# Reading a minibinder's interface with a bacterial phasin domain

An arginine set among glutamates stands out on the helical surface of this target, a bacterial phasin domain-containing protein. A 93-residue minibinder lies across it, making contact through its first two helices. Every structure here is a computed model, and every binding outcome is predicted from those models rather than measured.

Target sequence: MSIDISKVFKDMANIAGQSLQGEGVELGDEFRSALERNKASIAELVEARTFGDINQEDFDVEIAREKEVLQAELIGLEIAGKAAVQKAVNSAMNVLSSAVSAAL

Starting binder: SEAEEQLFREFLVAFEGQLEAAERIIARVERRGSFTPSERIALRVLLGALARYEGVLLEYLRKNRVTDPEADALFGAKERLKRDAAAVHERFQ

Folding the sequences together gives this model.
Amino acid sequence: MSIDISKVFKDMANIAGQSLQGEGVELGDEFRSALERNKASIAELVEARTFGDINQEDFDVEIAREKEVLQAELIGLEIAGKAAVQKAVNSAMNVLSSAVSAAL
Amino acid sequence: SEAEEQLFREFLVAFEGQLEAAERIIARVERRGSFTPSERIALRVLLGALARYEGVLLEYLRKNRVTDPEADALFGAKERLKRDAAAVHERFQ
Repeated sequence: MSIDISKVFKDMANIAGQSLQGEGVELGDEFRSALERNKASIAELVEARTFGDINQEDFDVEIAREKEVLQAELIGLEIAGKAAVQKAVNSAMNVLSSAVSAAL
Repeated sequence: SEAEEQLFREFLVAFEGQLEAAERIIARVERRGSFTPSERIALRVLLGALARYEGVLLEYLRKNRVTDPEADALFGAKERLKRDAAAVHERFQ
């Protein structure tokens, strides 16, 4: 069963936006932009996991690295505090993790 | 500011960690003489992540109009990593 990766990215952006609502609309737009820059790598990892080319442990390790980059991009903008960014990114990554788990 | 410098140093540590992970993949491929599917994917993804992360670090240096020898050394190591990755890809297709 395939994953609708476009829907997953949309859901990630939406949940992050909800987490950031006290931080302003501009940060939500910046989250979407950062996610766009990272989505090709995330999509490749999701595909590899669902086709069985990598196992769950390897997927989790690589996804954690992509999460680090996404956090650094957003924290580096200095629009929101580190904790707010981490919470939003964690929420988005949970959407991704749940979608991948459901497709397996 | 002190807070900004601390973030930069934390980002450098994370960047170095990702660089080392990629170097370990290359070392394993060289020793074995082949890629696993996992290693091929991981190396490609890591190189992309390192490039994006380097962009964050370079923006910090540009905004503050400073240089940093530790960062420069890591950027050089990343460029060498790119060459090494290309070599193992070509050699062990």

Each step makes one substitution in the template, meaning the best binder so far.

## Helix 1 and the flanks of helix 2

What is the net effect on binding of F11→Y? A predicted loss. On helix 1, either ring rests against the target's A72 and I75. Tyrosine adds a hydroxyl, which may be poorly accommodated beside these nonpolar side chains. The template keeps phenylalanine.

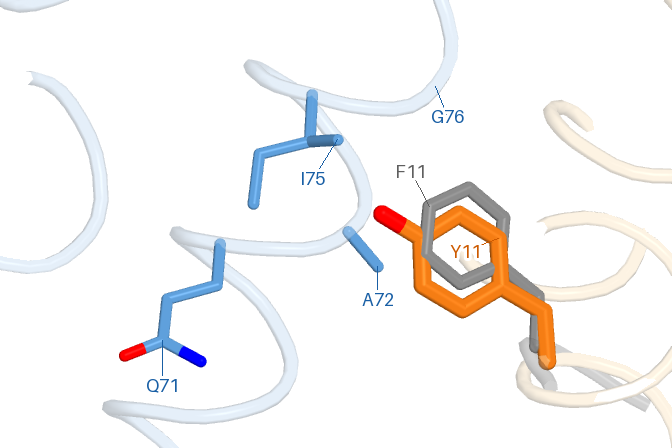
F11→Y, with the old side chain gray, the new one orange, and target residues Q71, A72, I75 and G76 blue. Dashes in these pictures mark polar contacts in a single prediction; the text counts only contacts that most of the models share.

What does K63→T do to the strength of the complex? It greatly weakens it in the prediction, leaving no reliable binding arrangement. The helix 2 lysine only grazes target G76, so its contacts do not explain the loss. Threonine's poorer fit to helices may contribute, and lysine stays.

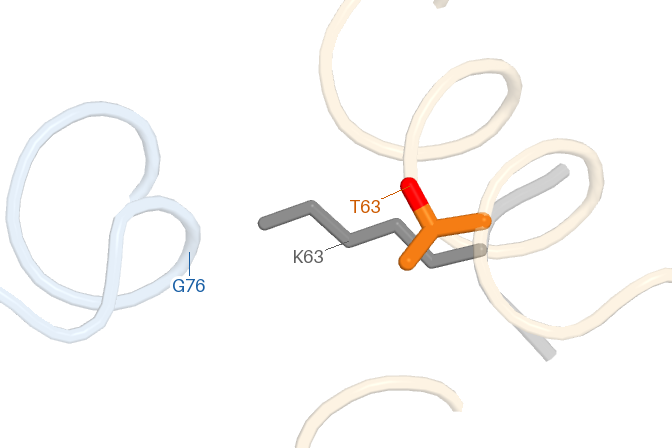
K63→T beside target G76.

Does I41→R impair binding? Yes, predicted binding suffers severely. This isoleucine, early in helix 2, lightly touches target E44, L45, A48, D53 and I54, whereas the arginine variant cannot be placed with confidence. A long, charged side chain probably fits this partly nonpolar spot badly, despite the nearby acids. Isoleucine remains.

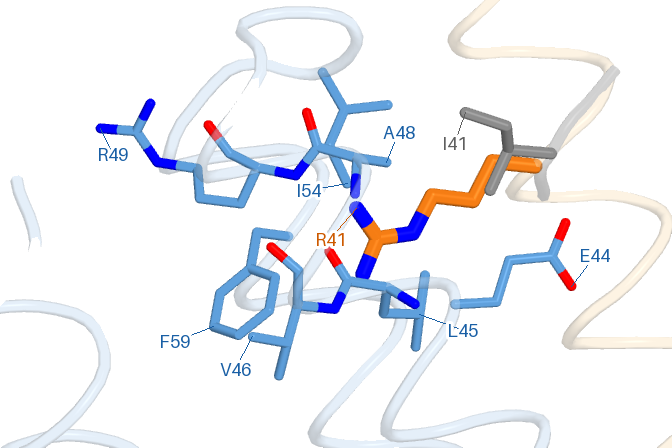
I41→R laid onto the earlier pose, near target E44, L45, A48, R49 and I54.

How does binding change overall with E59→H? The model gives a net gain. The helix 2 glutamate has no lasting target contact, but histidine lies against target L77. Binder F11 also gains packing on target G76, and binder R52 on target V69 and E73, while binder Q18 loses its hydrogen bond to target E68. The ring plausibly helps by adding contact surface and removing a negative charge near target E78. H59 joins the template.

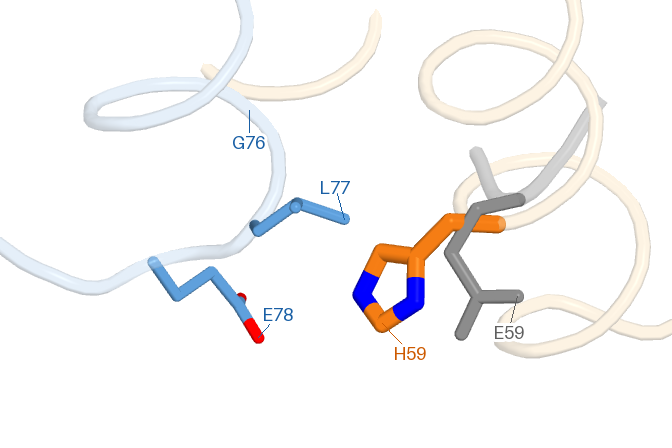
E59→H with target G76, L77 and E78.

## The middle of the interface

How does Q18→A affect the strength of the complex? It is predicted to weaken it sharply. Glutamine reaches from helix 1 to lie along target R65, the arginine among the glutamates. With alanine, no dependable pose emerges, suggesting that a methyl group is too short to supply this packing. The substitution is dropped.

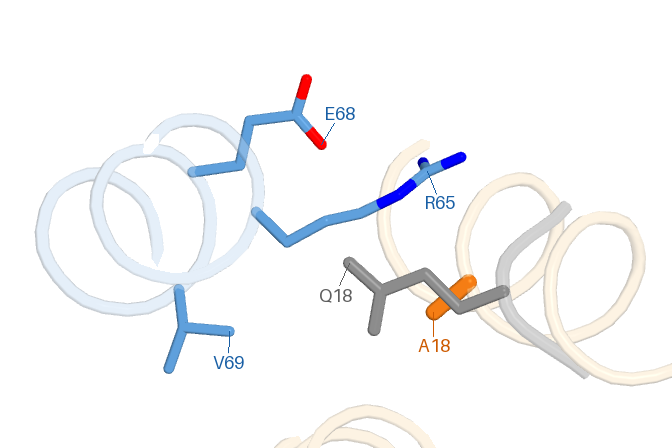
Q18→A with target R65, E68 and V69.

Is binding impaired by Y53→T? Yes, heavily, according to the model. The helix 2 tyrosine covers target V69 and A72, and the threonine variant has no convincing placement. Those small nonpolar residues likely need a broad partner, which a short, branched side chain cannot provide. Tyrosine is retained.

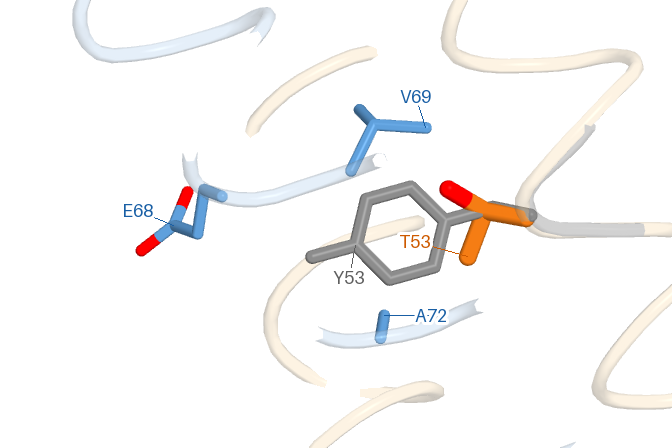
Y53→T laid onto the earlier pose, with target E68, V69 and A72.

## The binder's N-terminus and the far end of helix 2

What net effect does E2→P have on binding? Essentially none is predicted. Neither residue holds a target contact, although binder H59 picks up a hydrogen bond to target E78. Proline is often tolerated in a helix's first turn, which may explain the indifference. The template is unchanged.

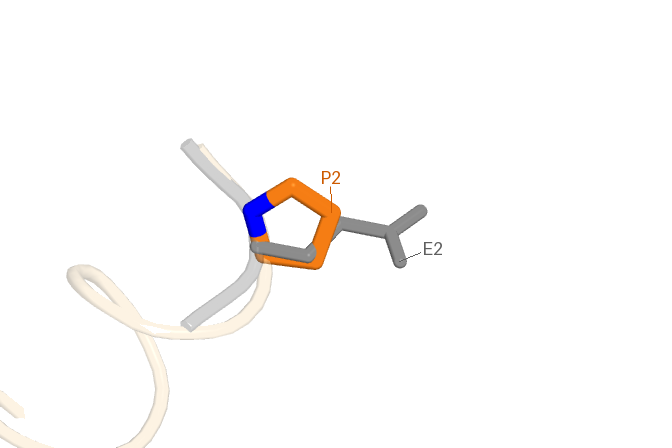
E2→P, with no target residue close enough to draw.

What happens to the strength of the complex with K63→H? Its computed strength falls steeply. In the current template, the lysine forms a salt bridge with target E78. Histidine merely brushes that residue, and binder F11 loses its packing on target G76. Like threonine, histidine is shorter than lysine and lacks a dependable positive charge, so reach and charge may both matter. Lysine stays.

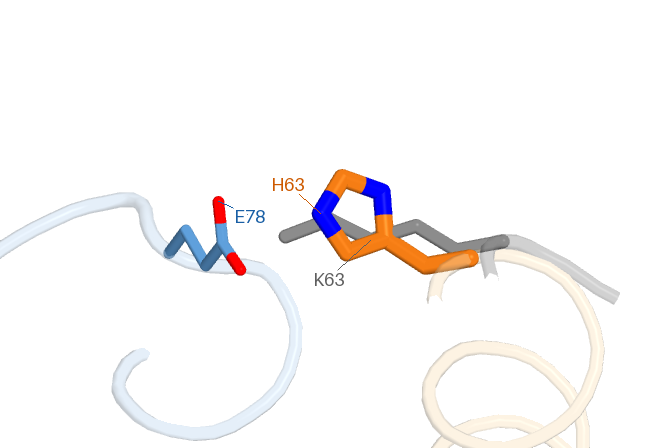
K63→H beside target E78.

Does V56→Y hurt binding? Yes, the predicted damage is large. This helix 2 valine sits against target E73 and G76, while the tyrosine variant yields no trustworthy complex. Glycine lets a neighboring helix approach closely, so there is probably too little room for an aromatic ring. Valine is kept.

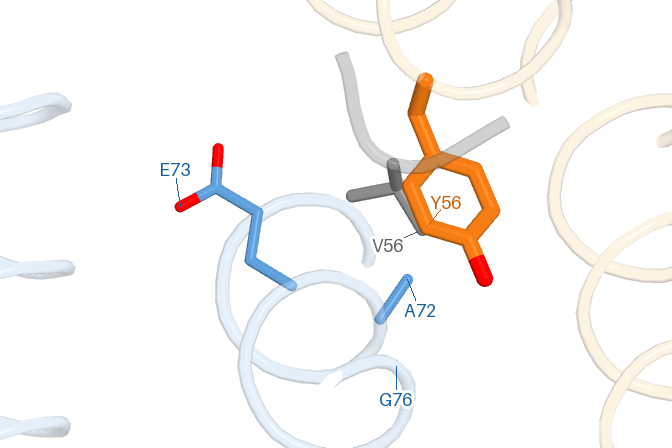
V56→Y with target A72, E73 and G76.

What is the net result of H59→A? A loss in predicted binding. Alanine gives up the contact with target L77, and binder F11 and V56 both lose their packing on target G76, though binder Q18 regains its hydrogen bond to target E68. Since alanine also lacks the original negative charge, histidine's advantage seems to involve the ring itself. H59 remains.

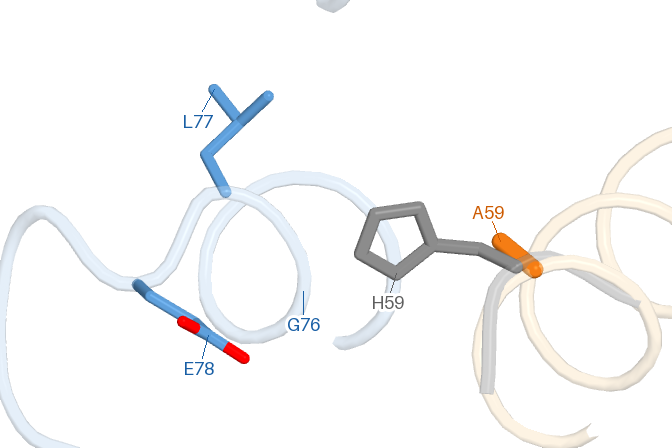
H59→A with target G76, L77 and E78.

## The start of helix 2

What does S38→E do to the complex? It makes it much weaker in the model. Serine hydrogen-bonds to target D58. Glutamate gains packing on target I54 but replaces that bond with a negative charge close to the aspartate, and the repulsion likely outweighs the added contact. Serine stays.

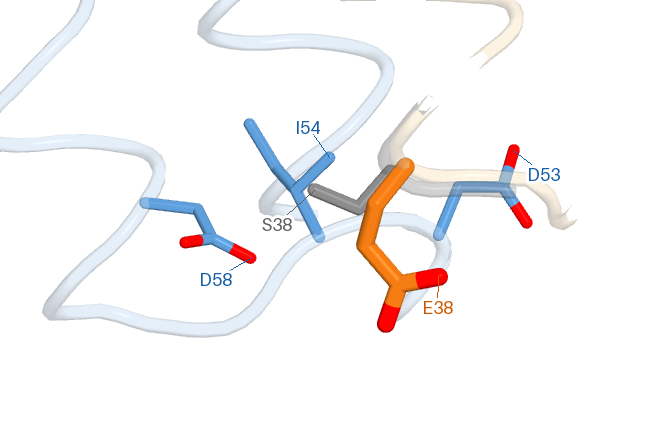
S38→E with target D53, I54 and D58.

Does A42→R impair binding? No, it improves predicted binding. Alanine scarcely reaches target E62, whereas arginine lies against target I54, D58 and E62 and forms salt bridges with the acids. Hydrogen bonds also appear from binder Q18 to target E68, from binder R52 to target S41, and between the backbones of binder S38 and target D53. Pairing with this acidic patch apparently outweighs the like charge of nearby target R65. R42 enters the template.

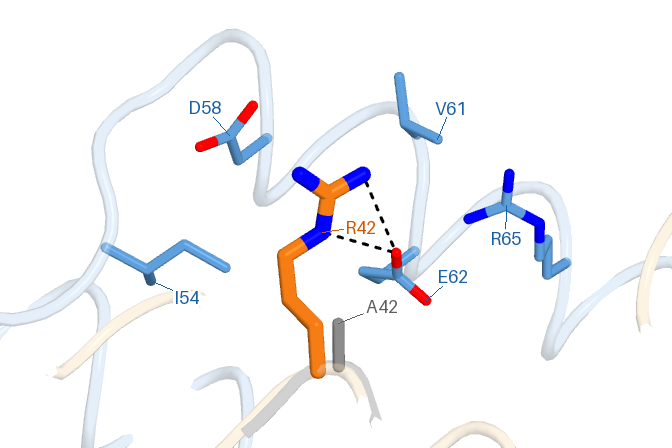
A42→R with target I54, D58, V61, E62 and R65.

## Along helix 1

What is the overall effect of A14→Q on binding? No appreciable change is computed. Alanine and glutamine both just skim target E68, so the longer polar side chain seems to find nothing useful to hold. The template keeps alanine.

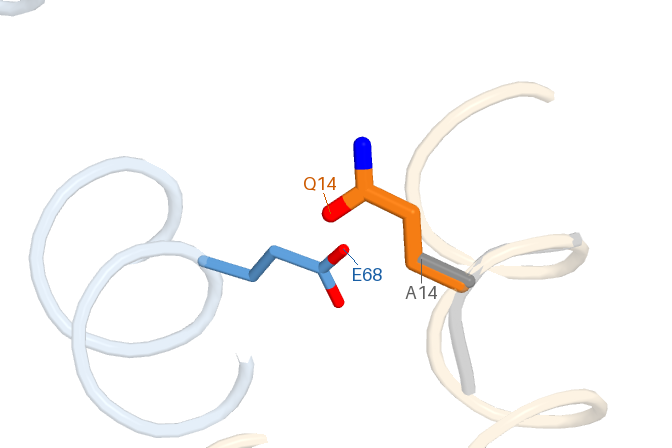
A14→Q beside target E68.

How does the strength of the complex respond to L7→A? It is predicted to drop. Leucine packs against target I75, while alanine makes no stable contact, and the hydrogen bond from binder Q18 to target E68 also disappears. Uncovering the hydrophobic isoleucine is the likely cost. Leucine is retained.

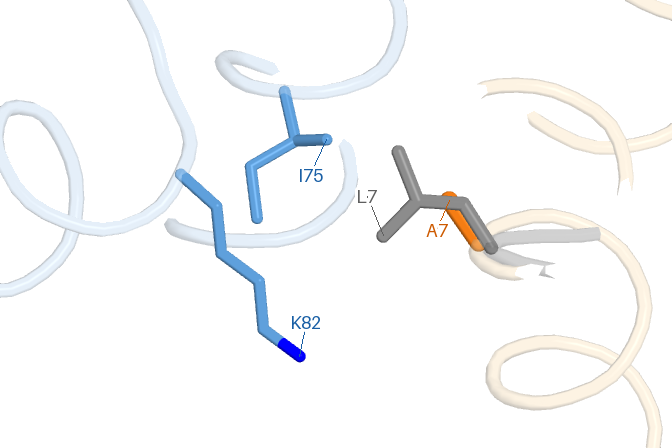
L7→A with target I75 and K82.

Does R31→E compromise binding? No, modeled binding is left intact. Neither side chain engages the target from this position late in helix 1, which is presumably why even a charge reversal matters little. It is not carried forward.

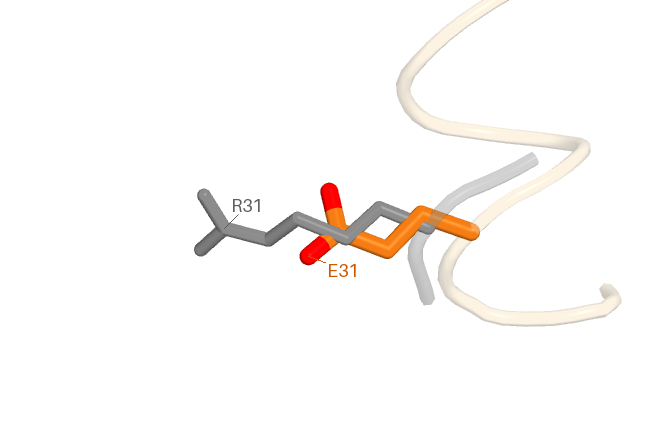
R31→E, with no target residue near enough to show.

## Across the two contact helices

What does G55→A mean for binding on balance? The prediction is about the same. Neither residue has a steady target contact from this helix 2 position. Binder Q18 and S38 lose their hydrogen bonds to target E68 and D58, respectively, and binder R52 comes near the like charge of target R37, without evident cost. Glycine stays.

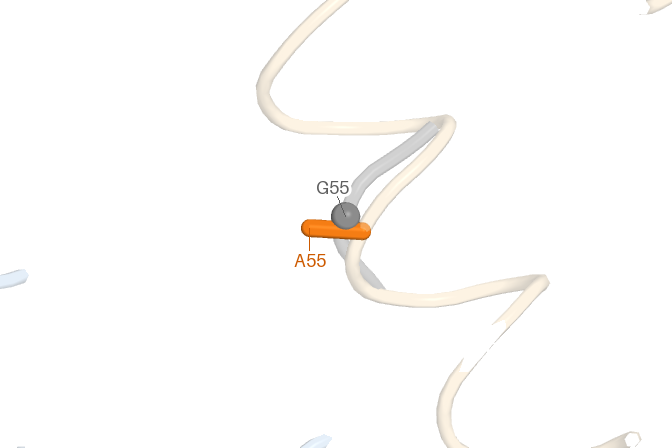
G55→A, with no target residue within drawing range.

What does R52→F do to the strength of the complex? It weakens the modeled complex drastically. From the middle of helix 2, arginine packs against target R37 and V69, hydrogen-bonds to target N38 and S41, and forms a salt bridge with target E66. With phenylalanine, the binder's placement becomes uncertain, probably because a nonpolar ring cannot sustain that polar network. Arginine remains.

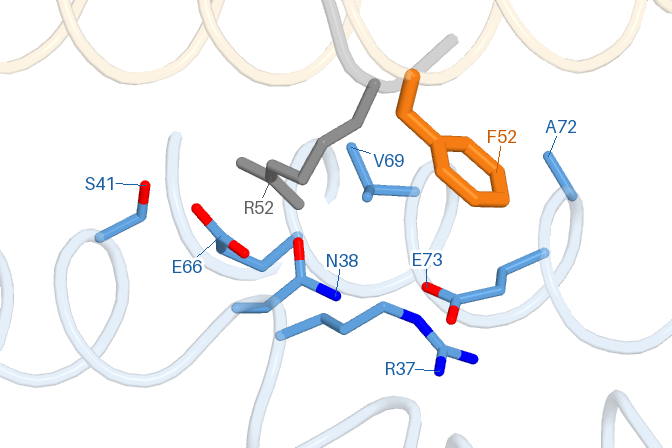
R52→F with target residues including R37, N38, S41, E66 and V69.

Is binding harmed by Q18→L? No, it is predicted to improve. Leucine preserves helix 1's packing on target R65 while giving up the hydrogen bond to target E68. Together with the alanine result, this suggests that the position needs enough bulk to cover the arginine's hydrocarbon stem, and that the hydrogen bond is dispensable. L18 joins the template.

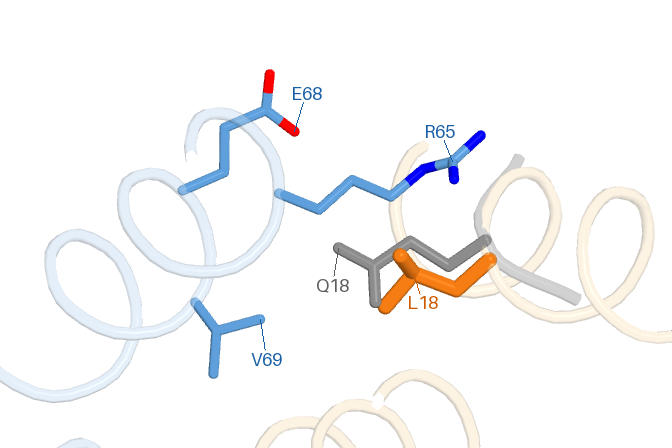
Q18→L with target R65, E68 and V69.

What is the net effect of I41→V? None of note is predicted. Both side chains rest on target A48, and with valine, binder S38 and R52 gain packing on target I54 and E73, respectively. Unlike arginine, valine preserves the compact, nonpolar character that seems to suit this spot. The template keeps isoleucine.

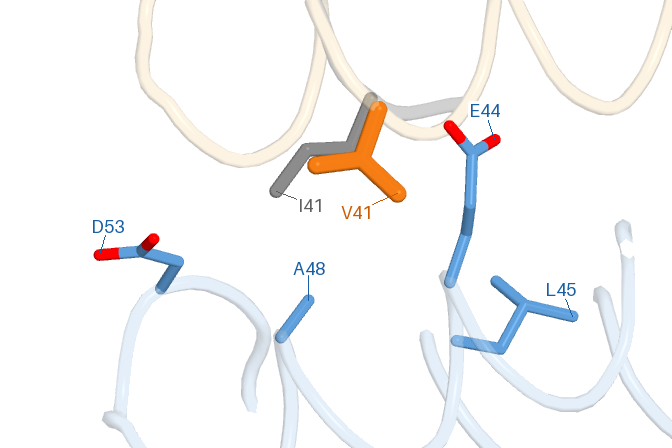
I41→V with target E44, L45, A48 and D53.

## The whole interface

The best design carries Q18→L/A42→R/E59→H. It is predicted to bind far better than the starting binder, and its interface is modeled with confidence.

Final binder: SEAEEQLFREFLVAFEGLLEAAERIIARVERRGSFTPSERIRLRVLLGALARYEGVLLHYLRKNRVTDPEADALFGAKERLKRDAAAVHERFQ

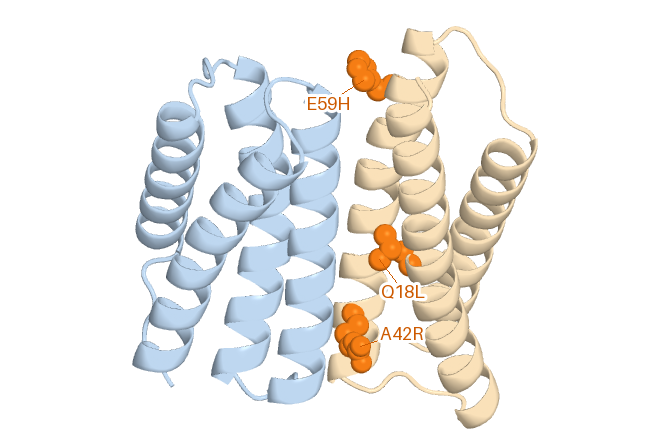
The final complex, with the target pale blue, the binder pale orange, and the side chains of Q18→L/A42→R/E59→H as orange spheres.

The predictions favor long, positive side chains on helix 2 facing the target's acids: binder R42 at target D58 and E62, binder R52 at target E66 and its polar neighbors, and binder K63 at target E78. The binder's R44 and E10 also form salt bridges, with target E44 and K82 respectively, but their importance is untested.

Between the charges, the models favor packing matched to the available space. On the binder, that means leucine at 7 and phenylalanine at 11 over target I75, leucine at 18 along target R65, a broad ring at 53 over target V69 and A72, and histidine at 59, where it can reach target L77, although that contact is not steady in the final model. Binder positions 41 and 56 appear to want compact hydrophobic residues, and 38 a small polar one.

The predictions argue against placing an acid beside target D58, putting arginine at binder position 41 or a large ring at 56, adding a hydroxyl at 11, stripping the charge from 52 or 63, and trimming away the packing side chains at 7, 18, 53 or 59. The substitutions tried at binder positions 2, 14, 31 and 55, which have little or no target contact, leave expected binding much as it is.